# Reshaping a nanobody's interface with an isochorismatase

The starting design is a 124-residue nanobody modelled against an isochorismatase from Actinomycetes. Every structure and binding effect described here is a computational prediction, not a measurement.

Target sequence: MTSALILIDLMPRIIALPLAPHSGDEVLARCRELAQSFRASGQPVVLVRVERPNVAEQPPGSDFADDLVHGGDVVVVKRTIGAFYGTDLDEQLCKLGVDTLVIAGLVTTMGVESTARAAADYGYQLEFVADAMSGLAADEHEFTVERIFPRFGKVRNSADYS

Starting nanobody: EVQLVESGGGVVQPGRSLRLSCAASGFTFGDYKSHWVRQAPGKGLEWIGNIEPDGEVKYNPSLKSLVTISRDDSTNTLYLQMNSLRAEDTAIYYCAKSADNGGKKSIGLFGDYWGKGTLVTVSS

Folding the sequences together gives this model.
């Protein structure tokens, strides 16, 4: 049984926006700590970023935040809301023998939730690191972590993984 | 097709004022939260402020005394007024449409859209 950390869209252009209840910088810092803990225990870290389809040039800040991707990490580039559709994410997770996804990143009601719902359909066990996520509005984030995510898995905090 | 086009950049002397414009097509600024963001050379992206569909404006606290965001719905144009410009205000200035529509019912236009930016250089 293997857990993988899934970090959604820790990209400068998303991090820079006024997210709530946690700032992009707070989420990034917690996700860095999660990734460090997963790597230290030999557990896979998957980093996801999003590209806009049908543009000649991606918006500014579309790469990962500085010093986020380390050797041995899995990188997935999605072009849709969720990380599974049209990507090799499930194939990569299967190769690694992963049955449990620990999900964090940006933003709670969009890429995070969409990825979670698809992961549930694939049959993964899910854990949600609620203080390592944030949303476009605080009430949207809070509704999702309090009412939606408990239906799909366990809601945790970043401290539970240190 | 969604497009945002920033304009009004250029070289300007310190202490001067400058107004940037962002013309949008494919959506209406009154339907979506919209932002101004800048990136100084060698620095990260810095959020300047946003305007809600209802017209409410919020600013980065460190910049709020220096900038004013406004919107002209009749021309579908977003503005950034900058005053008392300093060398550190040299940056590429971007406007961006958020997916956040402030609760207005509109046809889904998911994801954020950004312009290519306009360069402002504050130099003697």
């Amino acid at each position: 049984m293997t857990s993988a950390l899934i970090l959604i869209d820790l990209m400068p252009r998303i991090i820079a926006l006024p997210l709530a209840p946690h700032s992009g910088d707070e989420v990034l810092a917690r996700c860095r700590e999660l990734a460090q803990s997963f790597r230290a225990s030999g557990q896979p870290v998957v980093l996801v970023r999003v590209e806009r389809p049908n543009v000649a040039e991606q918006p500014p800040g579309s790469d990962f935040a500085d010093d986020l991707v380390h050797g041995g990490d899995v990188v997935v580039v999605k072009r849709t809301i969720g990380a599974f559709y049209g990507t090799d994410l499930d194939e990569q997770l299967c190769k690694l023998g992963v049955d449990t996804l620990v999900i964090a990143g940006l933003v709670t009601t969009m890429g995070v939730e969409s990825t979670a719902r698809a992961a549930a359909d694939y049959g993964y066990q899910l854990e949600f690191v609620a203080d390592a996520m944030s949303g476009l509005a605080a009430d949207e984030h809070e509704f999702t972590v309090e009412r939606i995510f408990p239906r799909f898995g366990k809601v945790r905090n970043s401290a539970d993984y240190s | 097709e969604v497009q945002l086009v920033e304009s009004g950049g250029g070289v300007v002397q310190p202490g001067r004022s400058l107004r940037l414009s962002c013309a949008a097509s494919g959506f209406t600024f009154g339907d979506y939260k919209s932002h101004w963001v800048r990136q100084a050379p060698g620095k990260g992206l810095e959020w300047i402020g946003n305007i809600e569909p209802d017209g409410e404006v919020k600013y980065n606290p460190s910049l709020k005394s220096l900038v004013t965001i406004s919107r002209d719905d009749s021309t579908n144009t977003l503005y950034l007024q900058m005053n008392s410009l300093r060398a550190e205000d040299t940056a590429i200035y971007y406007c961006a449409k958020s997916a956040d529509n402030g609760g207005k019912k509109s046809i889904g236009l998911f994801g954020d859209y950004w312009g290519k930016g306009t360069l402002v250089t504050v130099s003697s």

Residues are numbered sequentially along each chain, without an antibody numbering scheme. The nanobody's framework residues L45, W47, Y94 and W114 together cover target P12, R13, P18, P59 and P60. In its CDR1 loop, H35 rests against target L17 and P18. In CDR3, F110 meets target I81, and D112 forms a salt bridge with target R13.

Each step mutates the reference, meaning the best nanobody so far, and is judged against it.

## 1. G111M

G111, in CDR3, has no stable contact with the target. On this prediction, G111M would make binding stronger, and the mutant becomes the reference.

The nanobody shifts. M111 lies against target L17 and makes a backbone hydrogen bond to target R13, while binder F110 gains target L17, V107 and M110. Better burial of this hydrophobic patch probably explains the gain.

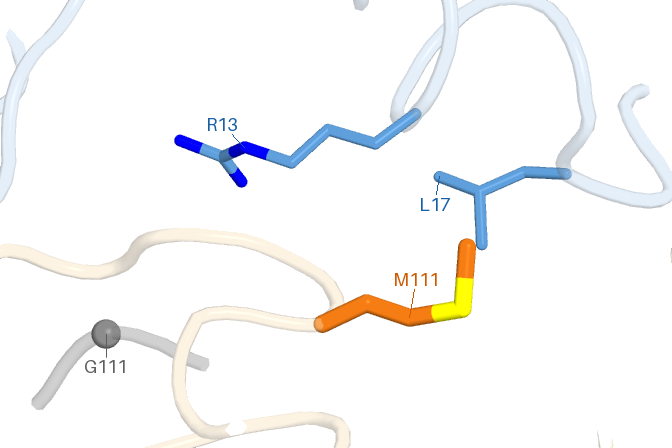
G111M beside target R13 and L17, with the old binder overlaid on the new pose (old side chain gray, new orange, target residues blue). Here and below, any dashes link polar atoms that lie close in one sampled model; the text counts only contacts that most of the models share.

## 2. I107F

I107, in CDR3, contacts target P53 and R79. Predicted affinity after I107F stands about level with that of the reference, which is retained. F107 meets target T80 instead, apparently an even trade.

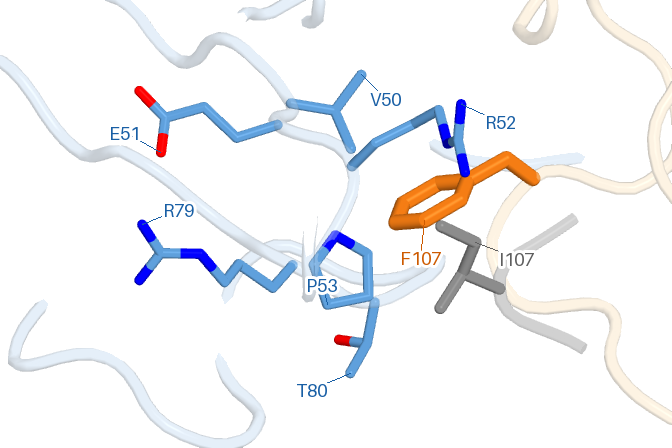
I107F near target P53, R79 and T80.

## 3. H35Y

H35, in CDR1, now only grazes target L17. With H35Y, the binder is predicted to hold the target less tightly, so histidine stays. Tyrosine grazes the same leucine, leaving the loss unexplained by contacts.

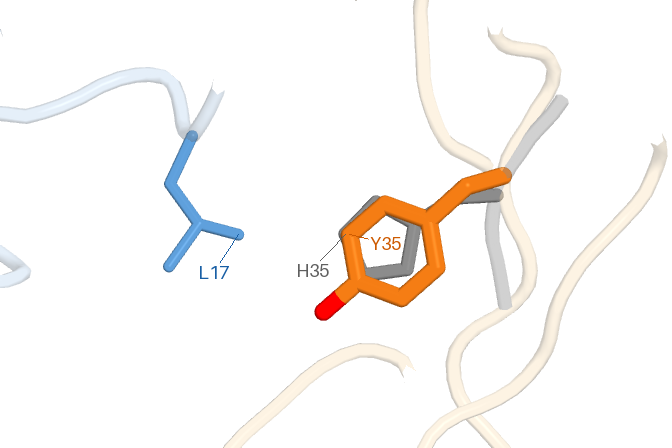
H35Y beside target L17.

## 4. G108P/F110W/Y113R

In CDR3, G108 brushes target I81 and M110, and Y113 leans on target R52. F110 sits against target L17, V107, M110 and L136, with a backbone hydrogen bond to target R13. G108P/F110W/Y113R greatly weakens predicted binding and is discarded.

No reliable pose emerges. Proline may distort the loop, tryptophan may crowd the patch, or arginine may repel target R52; these effects cannot be separated.

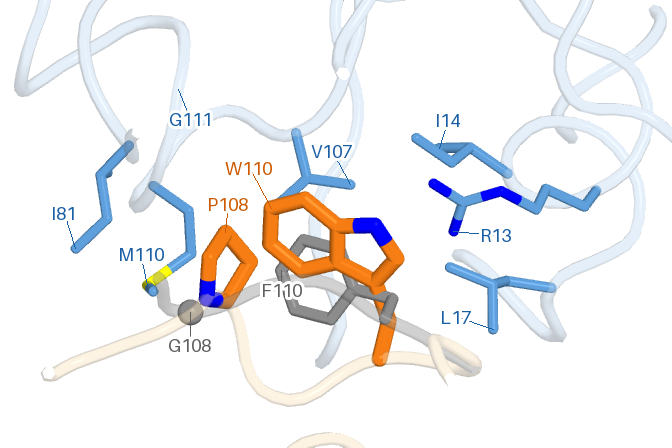
F110W and G108P near target R13, L17, I81, V107 and M110.

## 5. K105F/I107E/M111I

Within CDR3, K105 has no lasting partner, I107 contacts target P53 and R79, and M111 engages target R13 and L17. On this prediction, K105F/I107E/M111I would make binding weaker, so the reference stands.

F105 only skims target M110, E107 holds no steady contact, and I111 keeps target L17 but loses the backbone hydrogen bond. Either loss of contact could contribute.

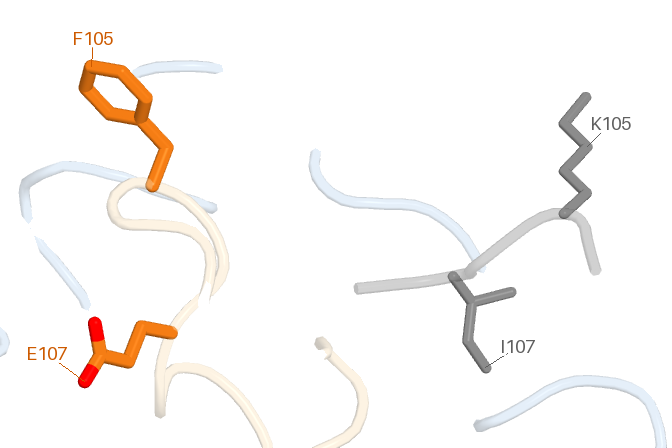
I107E and K105F, with the old binder overlaid on the new pose.

## 6. S98D/I107P

S98, in CDR3, makes no stable target contact, while I107 still meets target P53 and R79. Computed affinity after S98D/I107P stands above that of the reference, and both mutations carry forward.

D98 also lacks a partner, but P107 nestles against target V50, R79 and T80. Proline may stiffen the loop in a useful shape, although an indirect contribution from D98 remains possible.

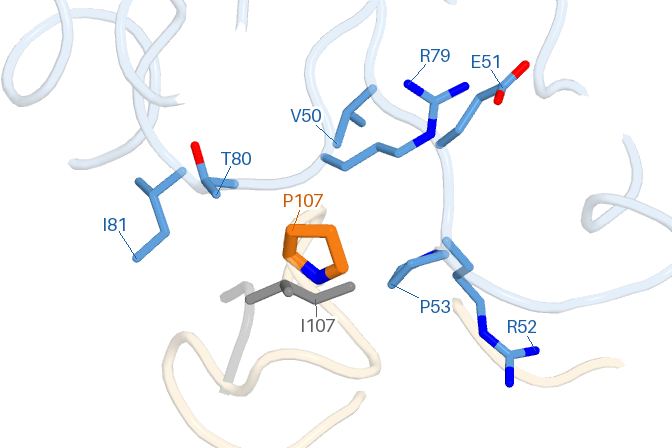
I107P near target V50, R79 and T80.

## 7. G102L/D112Y

G102, in CDR3, grazes target I81. D112 has its salt bridge to target R13, plus packing and a backbone hydrogen bond with target R52. With G102L/D112Y, the binder is expected to bind less tightly, and neither mutation is kept.

L102 finds no partner. Y112 preserves the contacts with target R52 but loses the salt bridge, a plausible cost.

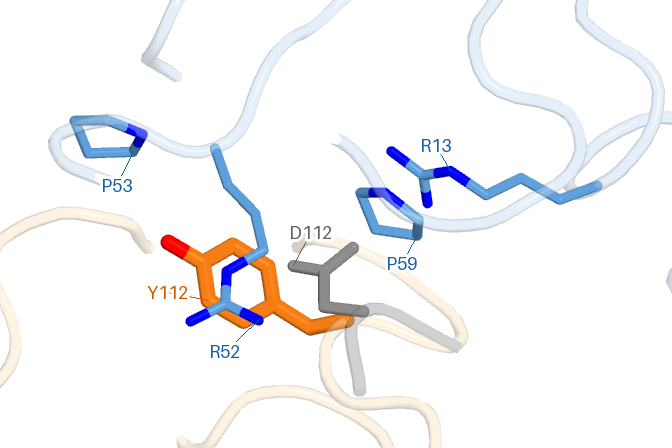
D112Y near target R13 and R52.

## 8. L109D

L109, in CDR3, has no persistent target contact. L109D weakens modelled binding and is dropped.

D109 has none either, so contacts do not explain the result. One possibility is that another unpaired charge is unfavorable in a loop already carrying D98 and D112.

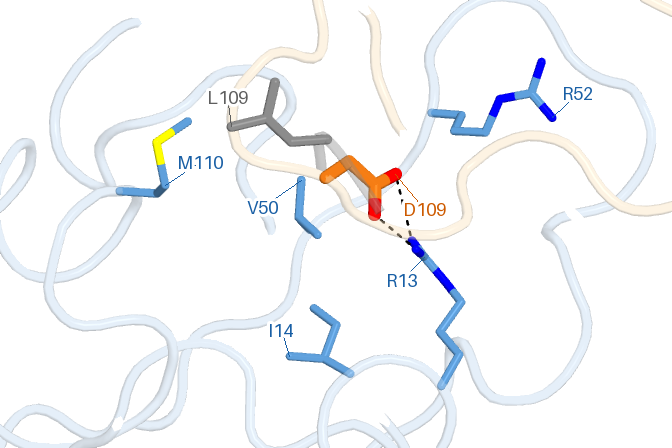
L109D with target R13, V50, R52 and M110.

## 9. S34M/F110P/D112A

S34, in CDR1, has no stable partner; F110 covers the hydrophobic patch, and D112 links target R13 and R52. On this prediction, S34M/F110P/D112A would make binding weaker, leaving the reference unchanged.

M34 adds no contact. P110 keeps target L17 and L136 but loses target V107, M110 and the backbone hydrogen bond. A112 retains only packing against target R52, and binder P107 loses target T80. Reduced hydrophobic cover and lost polar bonds may both matter.

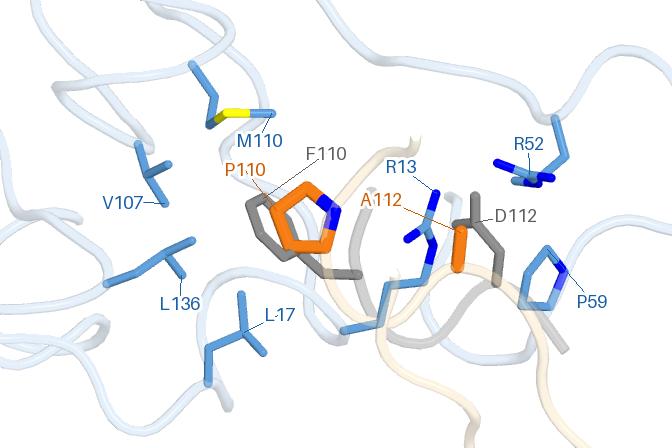
F110P and D112A near target R13, L17, R52, V107, M110 and L136.

## 10. D112Q

D112, which pairs with target R13 and contacts target R52, now changes alone. Predicted affinity after D112Q falls below that of the reference, so aspartate stays.

Neutral glutamine keeps the contacts with target R52 but cannot form a salt bridge. This suggests that pairing a negative charge with target R13 is worthwhile.

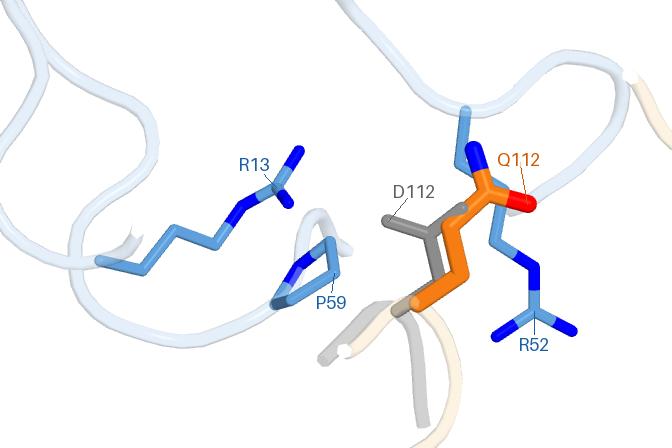
D112Q near target R13, R52 and P59.

## 11. G102S/M111Y

G102 brushes target I81, and M111 now rests against target R13 and L17. With G102S/M111Y, the binder is predicted to bind less tightly, and the pair is set aside.

S102 has no steady contact. Y111 keeps methionine's partners, but binder D112 switches its salt bridge from target R13 to R52. The bulkier ring may disturb the local arrangement.

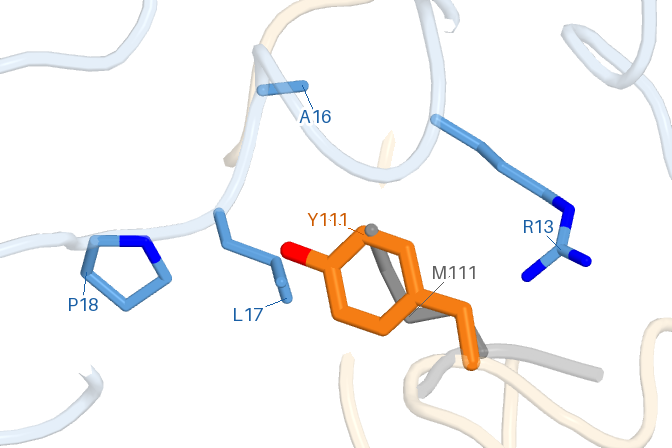
M111Y beside target R13, A16, L17 and P18.

## 12. K105A/D112W

K105 lightly touches target R52 and P53, while D112 holds target R13 and R52. K105A/D112W sharply weakens predicted binding and is rejected.

The complex has no dependable pose from which to read contacts. Replacing a small, paired charge with a large indole ring is a plausible but unproven cause.

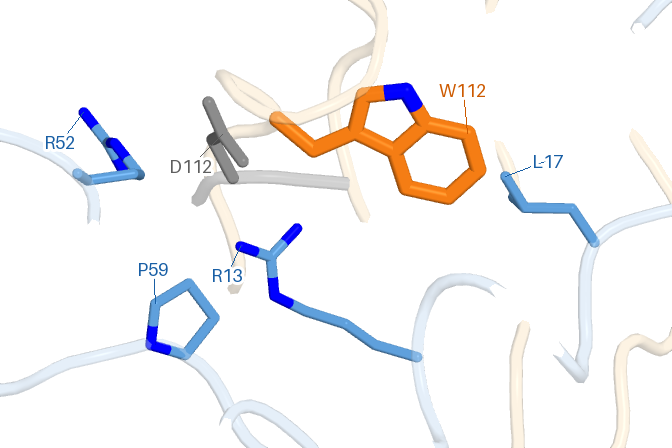
D112W with target R13, L17, R52 and P59.

## 13. H35F/D112Y/Y113E

H35 skims target L17, D112 engages target R13 and R52, and Y113 lies against target R52. On this prediction, H35F/D112Y/Y113E would make binding much weaker, so none is retained.

F35 contacts target L17 more fully, and E113 adds a salt bridge to target R52, but Y112 loses the bridge to target R13. That loss may contribute, though the contacts do not explain so large a decline.

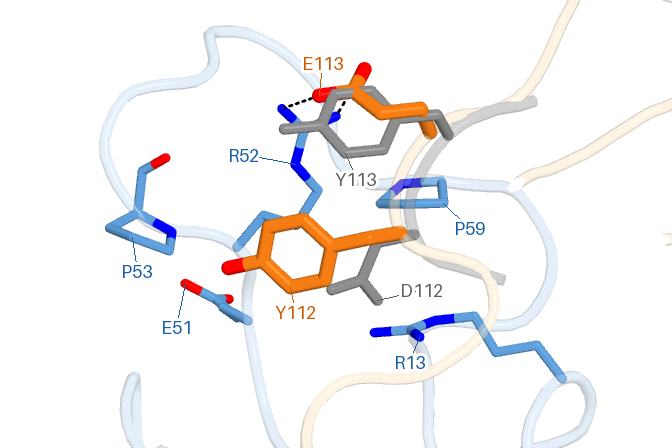
D112Y and Y113E near target R13 and R52.

## 14. K104D

K104, in CDR3, just reaches target P53. Modelled affinity after K104D stands roughly level with that of the reference, which keeps its lysine.

D104 has no stable partner, suggesting a peripheral position. Binder L109 gains contact with target I81, and binder Y113 a hydrogen bond to target R52, without evident net benefit.

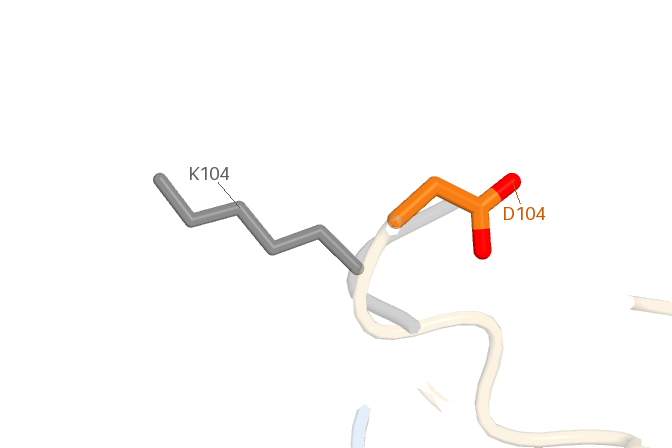
Close-up of K104D.

## 15. K105I/L109Y/D112S

K105 grazes target R52 and P53, L109 lacks a steady partner, and D112 links target R13 and R52. With K105I/L109Y/D112S, the binder is predicted to bind more tightly and becomes the reference.

I105 and Y109 both meet target I81, and Y109 also covers target M110. S112 gives up the salt bridge but keeps the contacts with target R52. The added hydrophobic packing probably outweighs the lost charge pair; serine itself need not be beneficial.

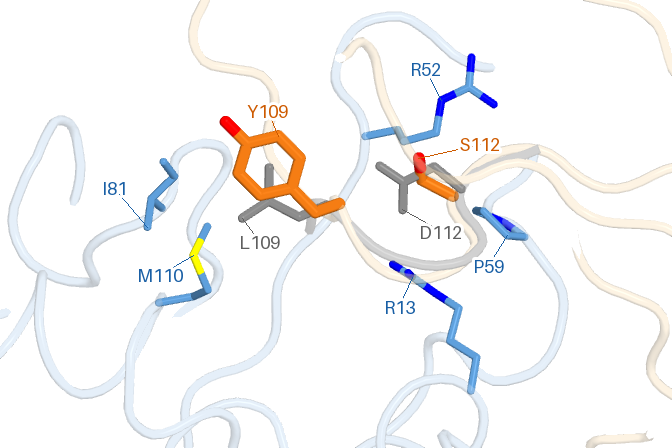
L109Y and D112S near target R13, R52, I81 and M110.

## 16. I105D/Y109D

I105 rests on target I81, and Y109 on target I81 and M110. I105D/Y109D improves predicted binding, and both mutations are kept.

D105 forms a salt bridge with target R52. D109 forms one with target R13 and touches target V50, while binder F110 loses a contact with target I14. Charge pairing probably repays the lost packing, though neither mutation is isolated. Unlike in step 8, binder D112 is absent, which may free target R13 for D109.

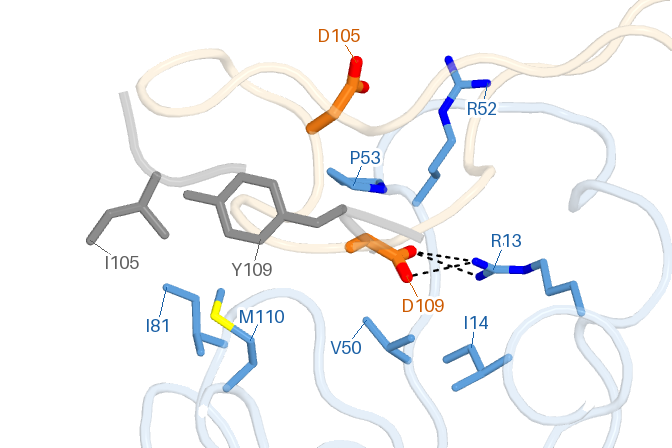
Y109D and I105D near target R13, V50, R52, I81 and M110.

## What this target wants from a binder

The best design carries S98D/K105D/I107P/L109D/G111M/D112S. It has a confidently modelled interface and is predicted to bind far better than the start.

Final nanobody: EVQLVESGGGVVQPGRSLRLSCAASGFTFGDYKSHWVRQAPGKGLEWIGNIEPDGEVKYNPSLKSLVTISRDDSTNTLYLQMNSLRAEDTAIYYCAKDADNGGKDSPGDFMSYWGKGTLVTVSS

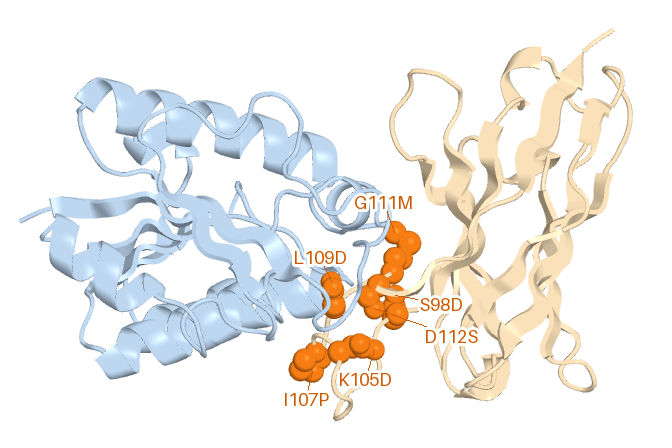
The final complex, with the target pale blue, the binder pale orange and side chains that differ from the start as orange spheres.

The predictions favor hydrophobic cover around target L17. Binder F110 spans target L17, V107, M110 and L136, with flexible M111 alongside. Nonpolar framework residues L45, W47 and W114 cover target P12, P18, P59 and P60.

They also favor acidic partners for target R13 and R52, supplied by binder D109 and D105. Small S112 and aromatic Y113 lie against target R52. Binder S106 hydrogen-bonds to the backbone of target E51 and R79, and compact P107 ends up against target I81.

The predictions disfavor tyrosine at binder position 35 and removing the salt bridge to target R13 without compensation. Replacing binder F110, M111 or Y113 also looks risky, although that evidence comes only from combined mutations. Context matters: aspartate at binder position 109 is unfavorable when added alone to a loop containing D112, yet belongs to the best design, where it has an arginine to pair with.